# Notebook: a small binder for an EAL domain

The target is an EAL domain-containing protein from unclassified *Dyella*; domains of this family are best known for breaking down the bacterial messenger cyclic-di-GMP.

Target sequence: LRLRLGVNLSAVQLMQPNLLEVVSNALRDSGLDPGLLEMEVTESISIKAAPNLMENLHGLHKLGCRIAIDDFGTGAASLDYLRKLPADRIKIDQSFVRNIGVDPDDEAIVRTTIEMAHRLKRGVVAEGVEIEQHLQFLRANHCDELQGYLFCRPLPVMSFDKLLSERQRLMATTST

Starting binder sequence: MKEFDLEFERGGKKYRAKIELYPTYNLKDESVEIDANVNFEDDDVDVFLSLLKDLREFLEELE

Predicted structure:
């Protein structure tokens, strides 16, 4: 079972001067492969983007961590910011995906986002894929990854659910 | 999507986190990976980082 760990980082956290040291130490002490740690930032942090924020993002990427832009399409990021951001993938918000087959403007936004991401050599994850029409549209437009209730049906969901249920008791009392 | 509610204690203070597991389907090779999003109520990344070893060890026990 391969798992990627994601954590949201706010602009305030990204501007902390010791962020890289803390992350580097945590990766070393945990033994986690940095490539399995994904730092998720929303498009909206572009409003507060300062040089030290961008330096920390580049530093995290150099440590081997992945960076994803979350909730894309809901903010007002400049193209210059998106071009400079060391993101590995872009996550298309479910509010656009749910309107595939309903709103041609949202379809155009999804299609354009995929094309832009690929020209910047970034992957795309579409969130909230719930019906076959969403899947067919995203496949036809070469989306890279999907999340939602309808896909991954061949995955042994009962085995996965059972395993997680058995582990819940162990996690409830975790302490140092 | 599957989720865990977790409670941790650090320095006598209790922290709460939610781990959300998302099966993520890759359209090119048809593989599935699990994305585990960890959300802390206080957006405390220092708490997340302090628990990273525990999280890695728990996830490695999943097979």
């Amino acid at each position: 079972l391969r798992l990627r760990l994601g954590v949201n980082l706010s602009a305030v956290q990204l501007m902390q001067p010791n962020l890289l040291e803390v992350v580097s130490n945590a990766l070393r002490d945990s033994g986690l492969d940095p490539g399995l740690l994904e730092m998720e930032v929303t498009e909206s942090i572009s409003i507060k983007a300062a040089p030290n924020l961008m330096e920390n993002l580049h530093g995290l990427h150099k440590l081997g961590c992945r960076i994803a832009i979350d909730d894309f399409g809901t903010g007002a990021a400049s193209l210059d910011y998106l071009r400079k951001l060391p993101a590995d993938r872009i996550k298309i918000d479910q509010s656009f995906v749910r309107n595939i087959g309903v709103d041609p403007d949202d379809e155009a936004i999804v299609r354009t986002t995929i094309e832009m991401a690929h020209r910047l050599k970034r992957g795309v994850v579409a969130e909230g894929v719930e019906i076959e029409q969403h899947l067919q549209f995203l496949r036809a437009n070469h989306c890279d990854e999907l999340q939602g209730y309808l896909f991954c049906r061949p995955l042994p969901v009962m085995s996965f659910d059972k395993l997680l249920s058995e582990r819940q008791r162990l996690m409830a009392t975790t302490s140092t | 999507m599957k989720e865990f509610d977790l409670e941790f204690e650090r320095g006598g203070k209790k922290y709460r986190a939610k781990i959300e597991l998302y099966p993520t389907y890759n359209l090119k090779d048809e593989s599935v990976e699990i994305d585990a999003n960890v959300n802390f109520e206080d957006d405390d990344v220092d708490v997340f980082l302090s628990l990273l070893k525990d999280l890695r060890e728990f996830l490695e026990e999943l097979e």

The site poses a mixed chemical problem. Its greasy surface includes target L1, L3, L5 and V7, a helical patch around V22, V23, A26 and L27, and a further patch near F160 and L164. Charges are scattered among these: R2, R4, R89 and R139 are basic, while D144, E145 and D161 are acidic. The starting binder, three strands and a helix, met the target's R2, R4 and G6 through the backbone of its strand 3, and D144 and L146 through strand 2 and the loop after it. Its helix lay over the helical patch. A better binder must cover the grease without stranding charges.

Structures and binding outcomes alike were computed, with the outcomes read from interfaces in predicted models; nothing here was measured.

## 1. T24L + N26H + F48V + L49I

On strand 2, T24 touched the target's E145 and Q147, with a hydrogen bond to Q147, while N26 grazed D144 and E145. On the helix, F48 covered target V7 and L37, and L49 covered V22, V23 and A26. For this variant, binding to the target probably deteriorated, so the starting design remained the current lead. L24 kept only E145, H26 gained a hydrogen bond to E145, V48 kept only V7, and I49 moved to A26, L27 and L37. The smaller V48 probably covered less of the greasy surface.

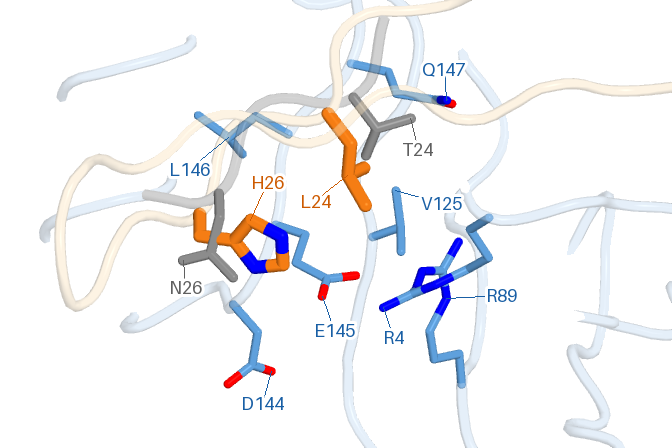
Close-up of T24L and N26H near target residues R4, D144, E145 and Q147, with the old side chains in gray, the new ones in orange and the target's residues in blue. In every panel, a dashed line is a polar contact in that particular model; the description keeps to bonds found in a majority of the models.

## 2. T24V + F48A + F58K

T24 and F48 had the contacts just described; F58, late in the helix, lay against target R167 and M171. Predicted engagement of the target by the T24V + F48A + F58K variant waned, and the lead stayed put. V24 kept E145 but lost Q147, while A48 and K58 held no lasting contact. Alanine's small size and lysine's charge both plausibly cost apolar cover, though the swaps cannot be separated.

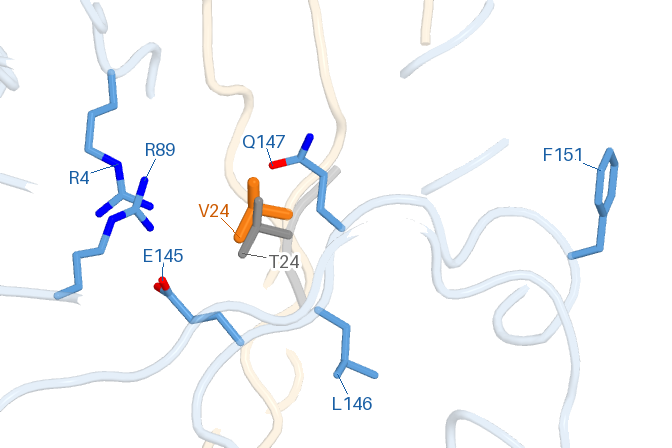
Close-up of T24V near target residues E145, L146 and Q147.

## 3. T24V + L27E + L52V

L27, in the loop after strand 2, covered target R139, C143 and L146, and its backbone bonded to D144. L52, mid-helix, covered A26, L27, S30 and L32. T24 again faced E145 and Q147. Here's the takeaway for T24V + L27E + L52V: predicted binding deteriorated, leaving the lead unchanged. V24 kept both neighbors. E27 gained a salt bridge with R139 and kept the backbone bond, but V52 retained only L32. E27 also sat against acidic D144, a likely charge penalty.

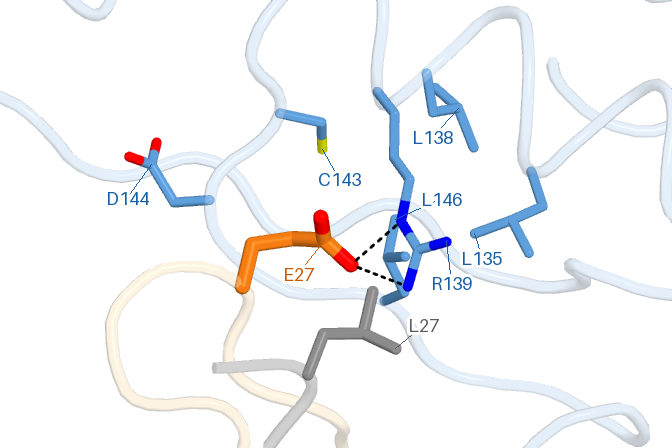
Close-up of L27E near target residues R139, C143, D144 and L146.

## 4. Y25F + F48R + F58P

Y25, on strand 2, lay on target F151 and shared a backbone hydrogen bond with L146. F48 covered V7 and L37; F58 covered R167 and M171. For the Y25F + F48R + F58P variant, binding to the target probably deteriorated, and the lead was kept. F25 preserved both of its contacts. R48 gave up its greasy neighbors for a hydrogen bond to the backbone of N8, and P58 kept only R167. Putting a charge at 48, beside apolar surface, may have contributed.

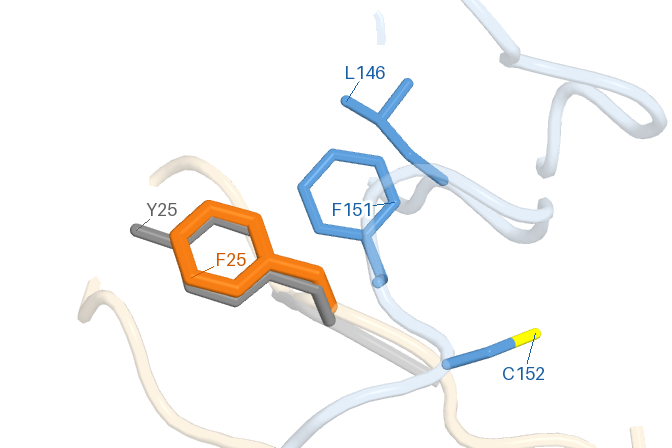
Close-up of Y25F near target residues L146, F151 and C152.

## 5. I34F + D43A + L52M

I34, on strand 3, covered target L1, L3 and F160 and made backbone bonds with R2 and R4. The backbone of D43, in the loop before the helix, bonded to Q13, and L52 sat on the helical patch. Engagement of the target by this variant waned in the predictions, so the lead did not change. F34 lost F160 and the bond with R2, A43 lost Q13, and M52 exchanged L32 for L37. Phenylalanine may simply have been too large for the space at 34.

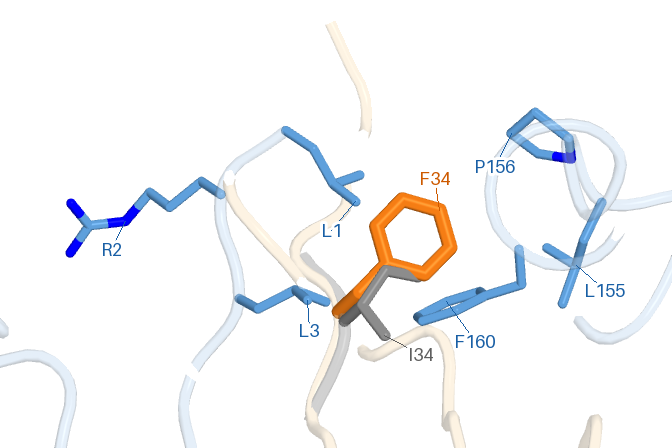
Close-up of I34F near target residues L1, R2, L3 and F160.

## 6. L21V + D35E + R56F

L21, on strand 2, covered target F160 and L164. D35, on strand 3, formed salt bridges with R4 and R89 and a hydrogen bond to Q147. R56, on the helix, bonded to the backbone of S30 and lay on G31 and L32. Here's the takeaway for L21V + D35E + R56F: predicted binding held steady, and the lead was retained. V21 kept only F160. E35 added a salt bridge with K91 but came near acidic E38 and E40. F56 gave up its hydrogen bond for L5, A26, L27, L32 and L37. These gains and losses may have offset one another.

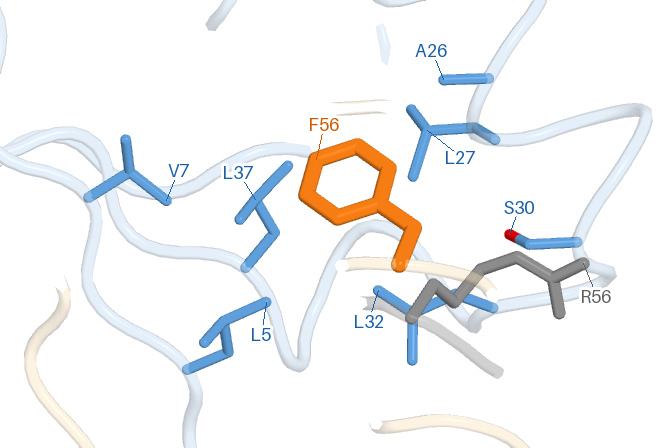
Close-up of R56F near target residues A26, L27, S30 and L32, with the old binder laid onto the new pose.

## 7. F4W + L27N + L59Q

F4, on strand 1, covered target L164 and Q168. L27 lay on R139, C143 and L146, and L59, late in the helix, on L3 and L5. For the F4W + L27N + L59Q variant, binding to the target probably deteriorated, and the lead stood. W4 reached F160, D161, L164 and A172. N27 hydrogen-bonded to R139 and the backbone of C143, while Q59 kept L3 but traded L5 for R2. The new polar side chains at 27 and 59 likely gave poorer apolar cover than leucine.

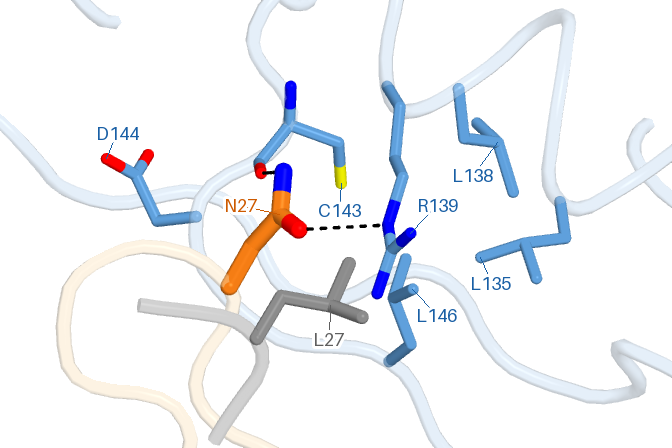
Close-up of L27N near target residues R139, C143, D144 and L146.

## 8. E7Y + A36V + F58L

E7, at the end of strand 1, only skimmed target M171 and A172. A36, on strand 3, made backbone bonds with R4 and G6, and F58 covered R167 and M171. Predicted engagement of the target by the E7Y + A36V + F58L variant persisted unchanged, and the lead was not replaced. Y7 still skimmed M171. V36 kept its backbone bonds and gained L5, whereas L58 was left grazing L163. More apolar cover at 36 may have balanced less at 58.

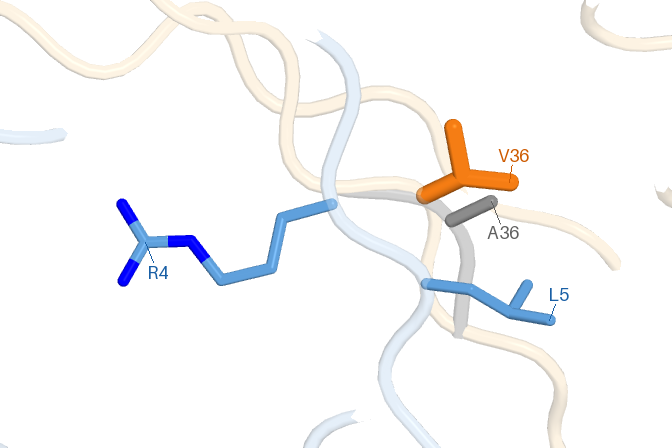
Close-up of A36V near target residues R4 and L5.

## 9. K2N + F4W + A36N + E63K

K2, on strand 1, made a salt bridge with target D161 and touched L164. F4 covered L164 and Q168, A36 bonded through its backbone to R4 and G6, and E63, at the chain's end, grazed L1. Here's the takeaway for this variant: predicted binding deteriorated, with the lead unchanged. N2 lost the salt bridge, W4 met only F160, and K63 grazed L3. N36 kept its backbone bonds, touched L5 and added a hydrogen bond to the backbone of R4. Losing the charge pair at K2 is one plausible cost.

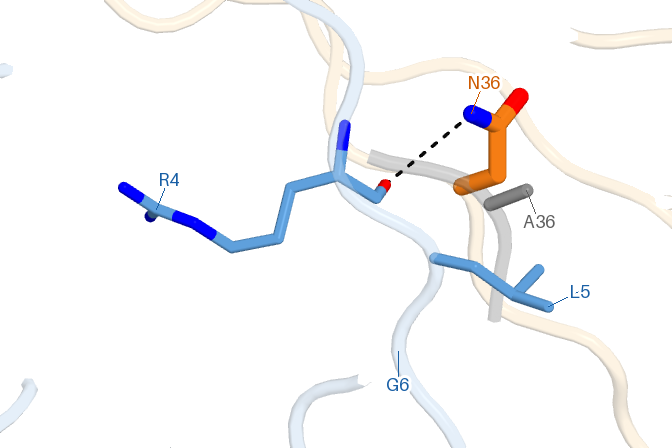
Close-up of A36N near target residues R4, L5 and G6.

## 10. F8Y + N26Y + E63Y

F8, on strand 1, had no lasting target contact; N26 grazed D144 and E145, and E63 grazed L1. For the F8Y + N26Y + E63Y variant, binding to the target probably persisted unchanged, and the starting design was still the lead. Y8 remained without a partner. Y26 hydrogen-bonded to target R4 and lay on E145, while Y63 covered L1 and L3. The contacts do not explain why these additions brought no gain.

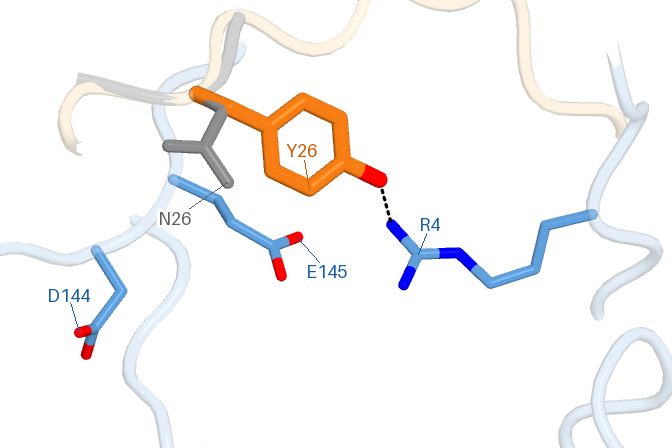
Close-up of N26Y near target residues R4, D144 and E145.

## 11. T24V + E33D + E63F

T24 touched target E145 and Q147. E33, on strand 3, made salt bridges with R2 and R4 but lay close to acidic E145. E63 grazed L1. Engagement of the target by this variant intensified in the predictions, and it became the current lead. V24 kept E145, D33 kept R2 without the salt bridges, and F63 covered L1, L3 and L164. An aromatic ring on that greasy patch probably helped, although no variant isolated it. T24V had already appeared in two weaker variants.

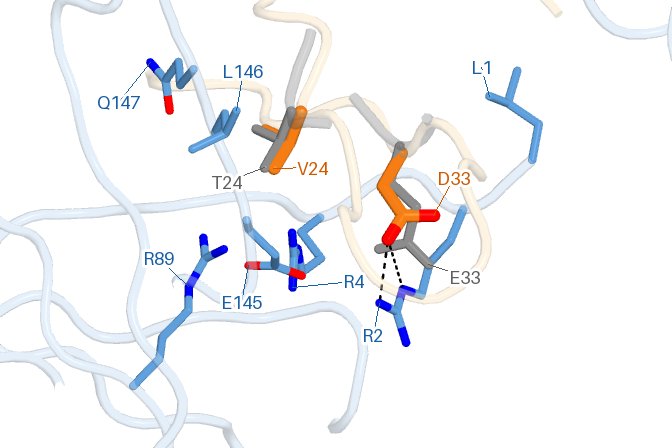
Close-up of T24V and E33D near target residues R2, R4, E145 and Q147.

## 12. Y22S + L27Q + V38L + F63E

In the new lead, Y22 on strand 2 lay on target Q147, and L27 on R139, C143 and L146. V38 on strand 3 covered L5 and shared a backbone bond with G6, and F63 covered L1, L3 and L164. Here's the takeaway for Y22S + L27Q + V38L + F63E: predicted binding deteriorated sharply, so the lead from variant 11 stayed. S22 kept Q147. Q27 hydrogen-bonded to R139 and the backbone of C143, L38 lost L5, and E63 lost everything. A charge at 63 suits that apolar patch poorly, a likely part of the loss.

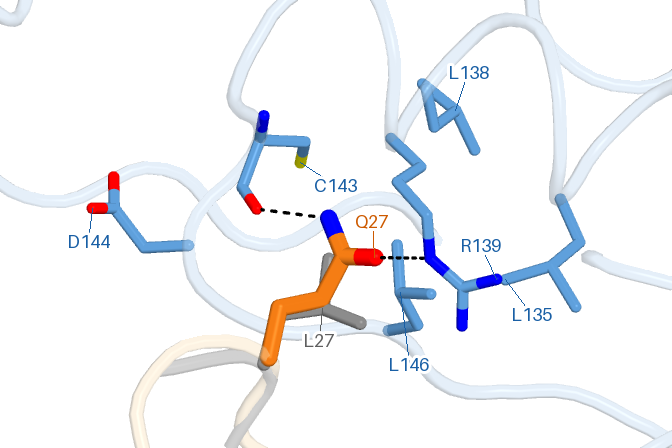
Close-up of L27Q near target residues R139, C143, D144 and L146.

## 13. P23A + L27E + I34V + V45P

P23, on strand 2, covered target C152, F160 and L163. L27 and I34 held their usual places, and V45, at the start of the helix, lay on L9 and Q13. For this variant, binding to the target probably deteriorated, and the lead was kept. A23 only skimmed L146, Q147 and G148. E27 paired with R139 but again neighbored D144. V34 kept its backbone bonds and L3 but lost L1 and F160, and P45 kept both neighbors. The smaller side chains at 23 and 34 likely covered less grease.

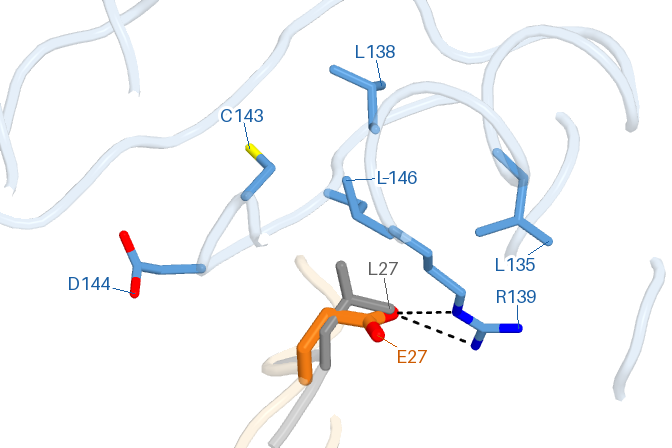
Close-up of L27E near target residues R139, C143, D144 and L146.

## 14. P23F + K53L + F63L

P23 covered target C152, F160 and L163; K53, on the helix, rested on S30; F63 covered L1, L3 and L164. Predicted engagement of the target by the P23F + K53L + F63L variant waned, and the lead held. F23 only skimmed L146, Q147 and G148, L53 still rested on S30, and L63 merely grazed L3. Leucine, smaller and not aromatic, may have been unable to replace phenylalanine's cover at 63.

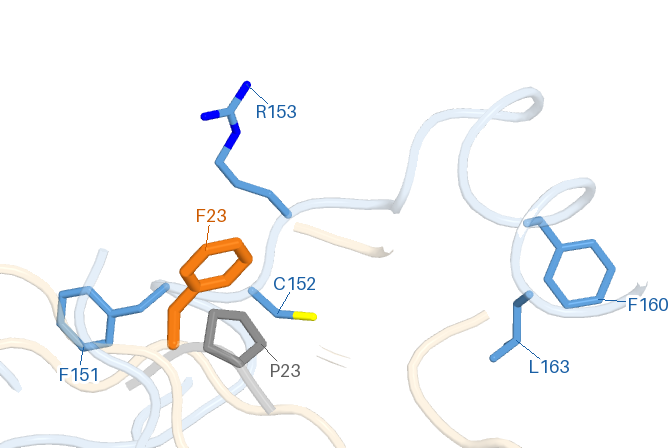
Close-up of P23F near target residues F151, C152, F160 and L163.

## 15. S31P + I34T + V45A

S31, at the start of strand 3, grazed target R167. I34 covered L1, L3 and F160, and V45 covered L9 and Q13. Here's the takeaway for S31P + I34T + V45A: predicted binding deteriorated sharply, and the lead was unchanged. P31 touched nothing lasting, T34 kept its backbone bonds but only L3 beneath its side chain, and A45 was reduced to grazing contacts. Threonine's polarity and alanine's small size likely weakened apolar cover.

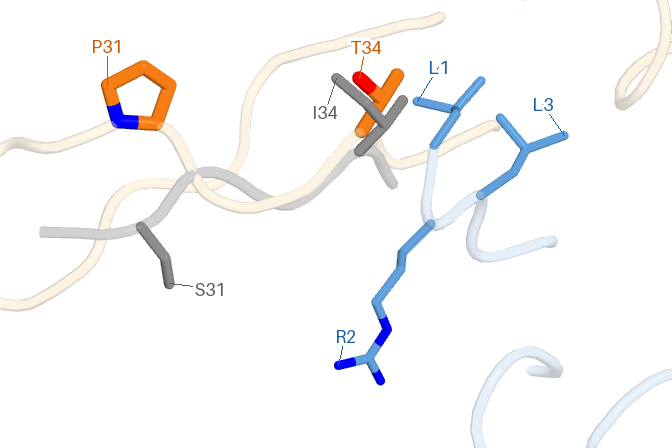
Close-up of I34T and S31P near target residues L1, R2 and L3, with the old binder laid onto the new pose.

## 16. K2I + L27V + F48A

In this lead, K2 lay on target F160, L27 on R139, C143 and L146, and F48 on L5, V7 and L37. For the K2I + L27V + F48A variant, binding to the target probably deteriorated, and the lead remained. I2 kept F160. V27 kept its backbone bond with D144 but lost C143, and A48 lost all its partners. Alanine was probably too small to cover the surface F48 had filled.

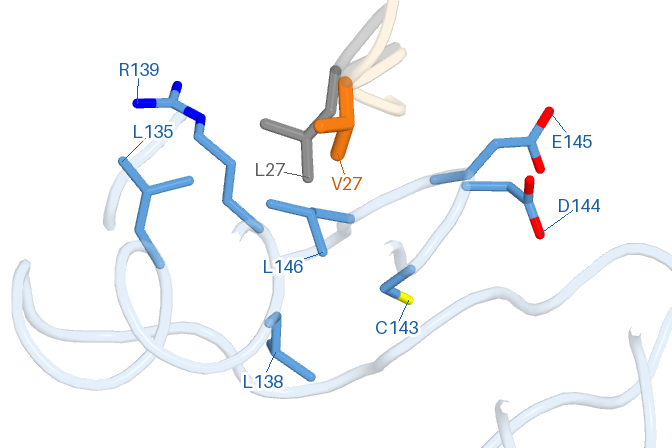
Close-up of L27V near target residues R139, C143, D144 and L146.

## 17. Y22S + V24I + F48P

Y22 lay on target Q147, V24 on E145, and F48 on L5, V7 and L37. Engagement of the target by the Y22S + V24I + F48P variant waned in the predictions, so the lead was not replaced. S22 hydrogen-bonded to Q147, and I24 reached R4, E145 and Q147, but P48 touched nothing lasting. Elsewhere, D35 lost its salt bridges with R4 and R89. That lost charge pairing may have outweighed the wider reach of I24.

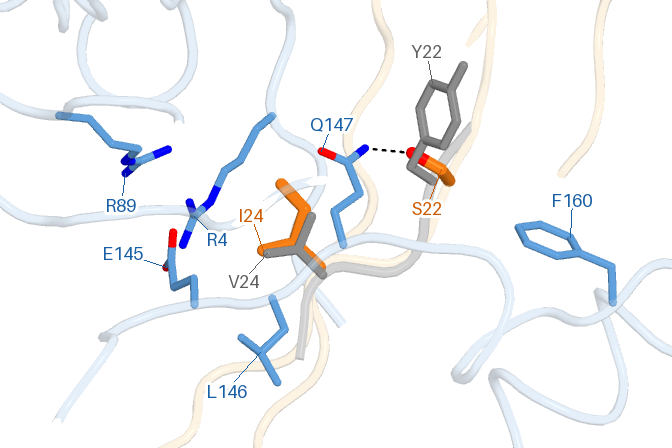
Close-up of V24I and Y22S near target residues R4, E145 and Q147.

## 18. F48M + L49F + R56K + E61K

F48 covered target L5, V7 and L37, and L49 covered V22, V23 and A26. R56 hydrogen-bonded to the backbone of S30 and lay on S30 and L32, while E61, late in the helix, had no lasting contact. Here's the takeaway for F48M + L49F + R56K + E61K: predicted binding improved greatly, and this variant became the lead. M48 only grazed V7, N8, L9 and Q13. F49 kept V22 and V23 and added L9 and M39. K56 kept its hydrogen bond and added G31; K61 still touched nothing. The larger aromatic at 49 is a plausible contributor, but the four swaps were never separated.

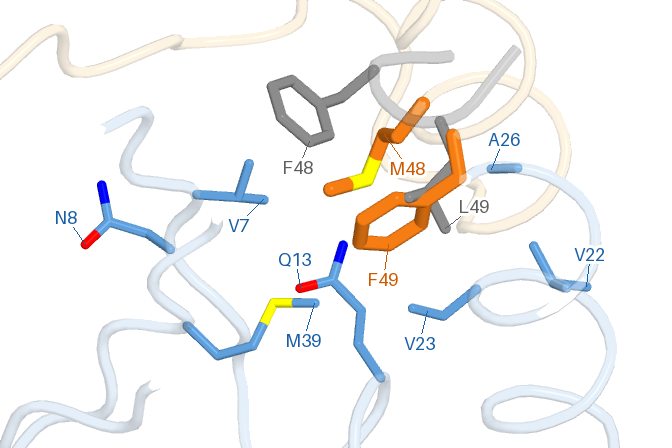
Close-up of L49F and F48M near target residues V7, V22, V23 and M39.

## The best design

The last variant was the best overall, predicted to bind far better than the starting design. It carries T24V, E33D, F48M, L49F, R56K, E61K and E63F.

Final binder sequence: MKEFDLEFERGGKKYRAKIELYPVYNLKDESVDIDANVNFEDDDVDVMFSLLKDLKEFLEKLF

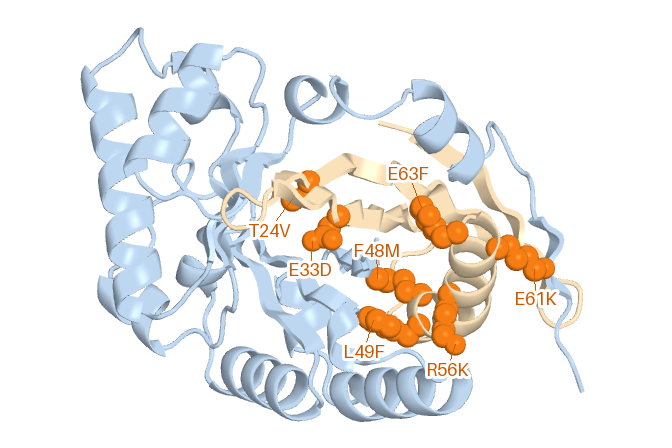
The whole final complex, with the target in pale blue, the binder in pale orange and the side chains that differ from the start as orange spheres.

## What this target wants from a binder

The predictions favor apolar side chains over the greasy patches. Position 63 gives the clearest hint: phenylalanine came with a gain, tyrosine with no change, and lysine, glutamate and leucine with losses, always in company. Phenylalanine at 49 is favored for the helical patch around target V22 and V23. At 48, methionine appeared in the best design, whereas valine, alanine, arginine and proline all appeared in weaker ones.

Isoleucine at 34, leucine at 27 and proline at 23 are worth keeping, since every variant that replaced them fell behind. At 27, even swaps that gained a salt bridge or hydrogen bonds with R139 did not pay. Strand 3 should keep its backbone pairing with target R2, R4 and G6, and an acid at 35 suits R4 and R89. At 56, a side chain that bonds to the backbone of S30 is favored, though phenylalanine there came with no net change.

What to avoid is charge on the apolar patches, small residues where bulk covers grease, and acids set beside D144. Because the swaps always came in groups, these remain leanings, not proven rules.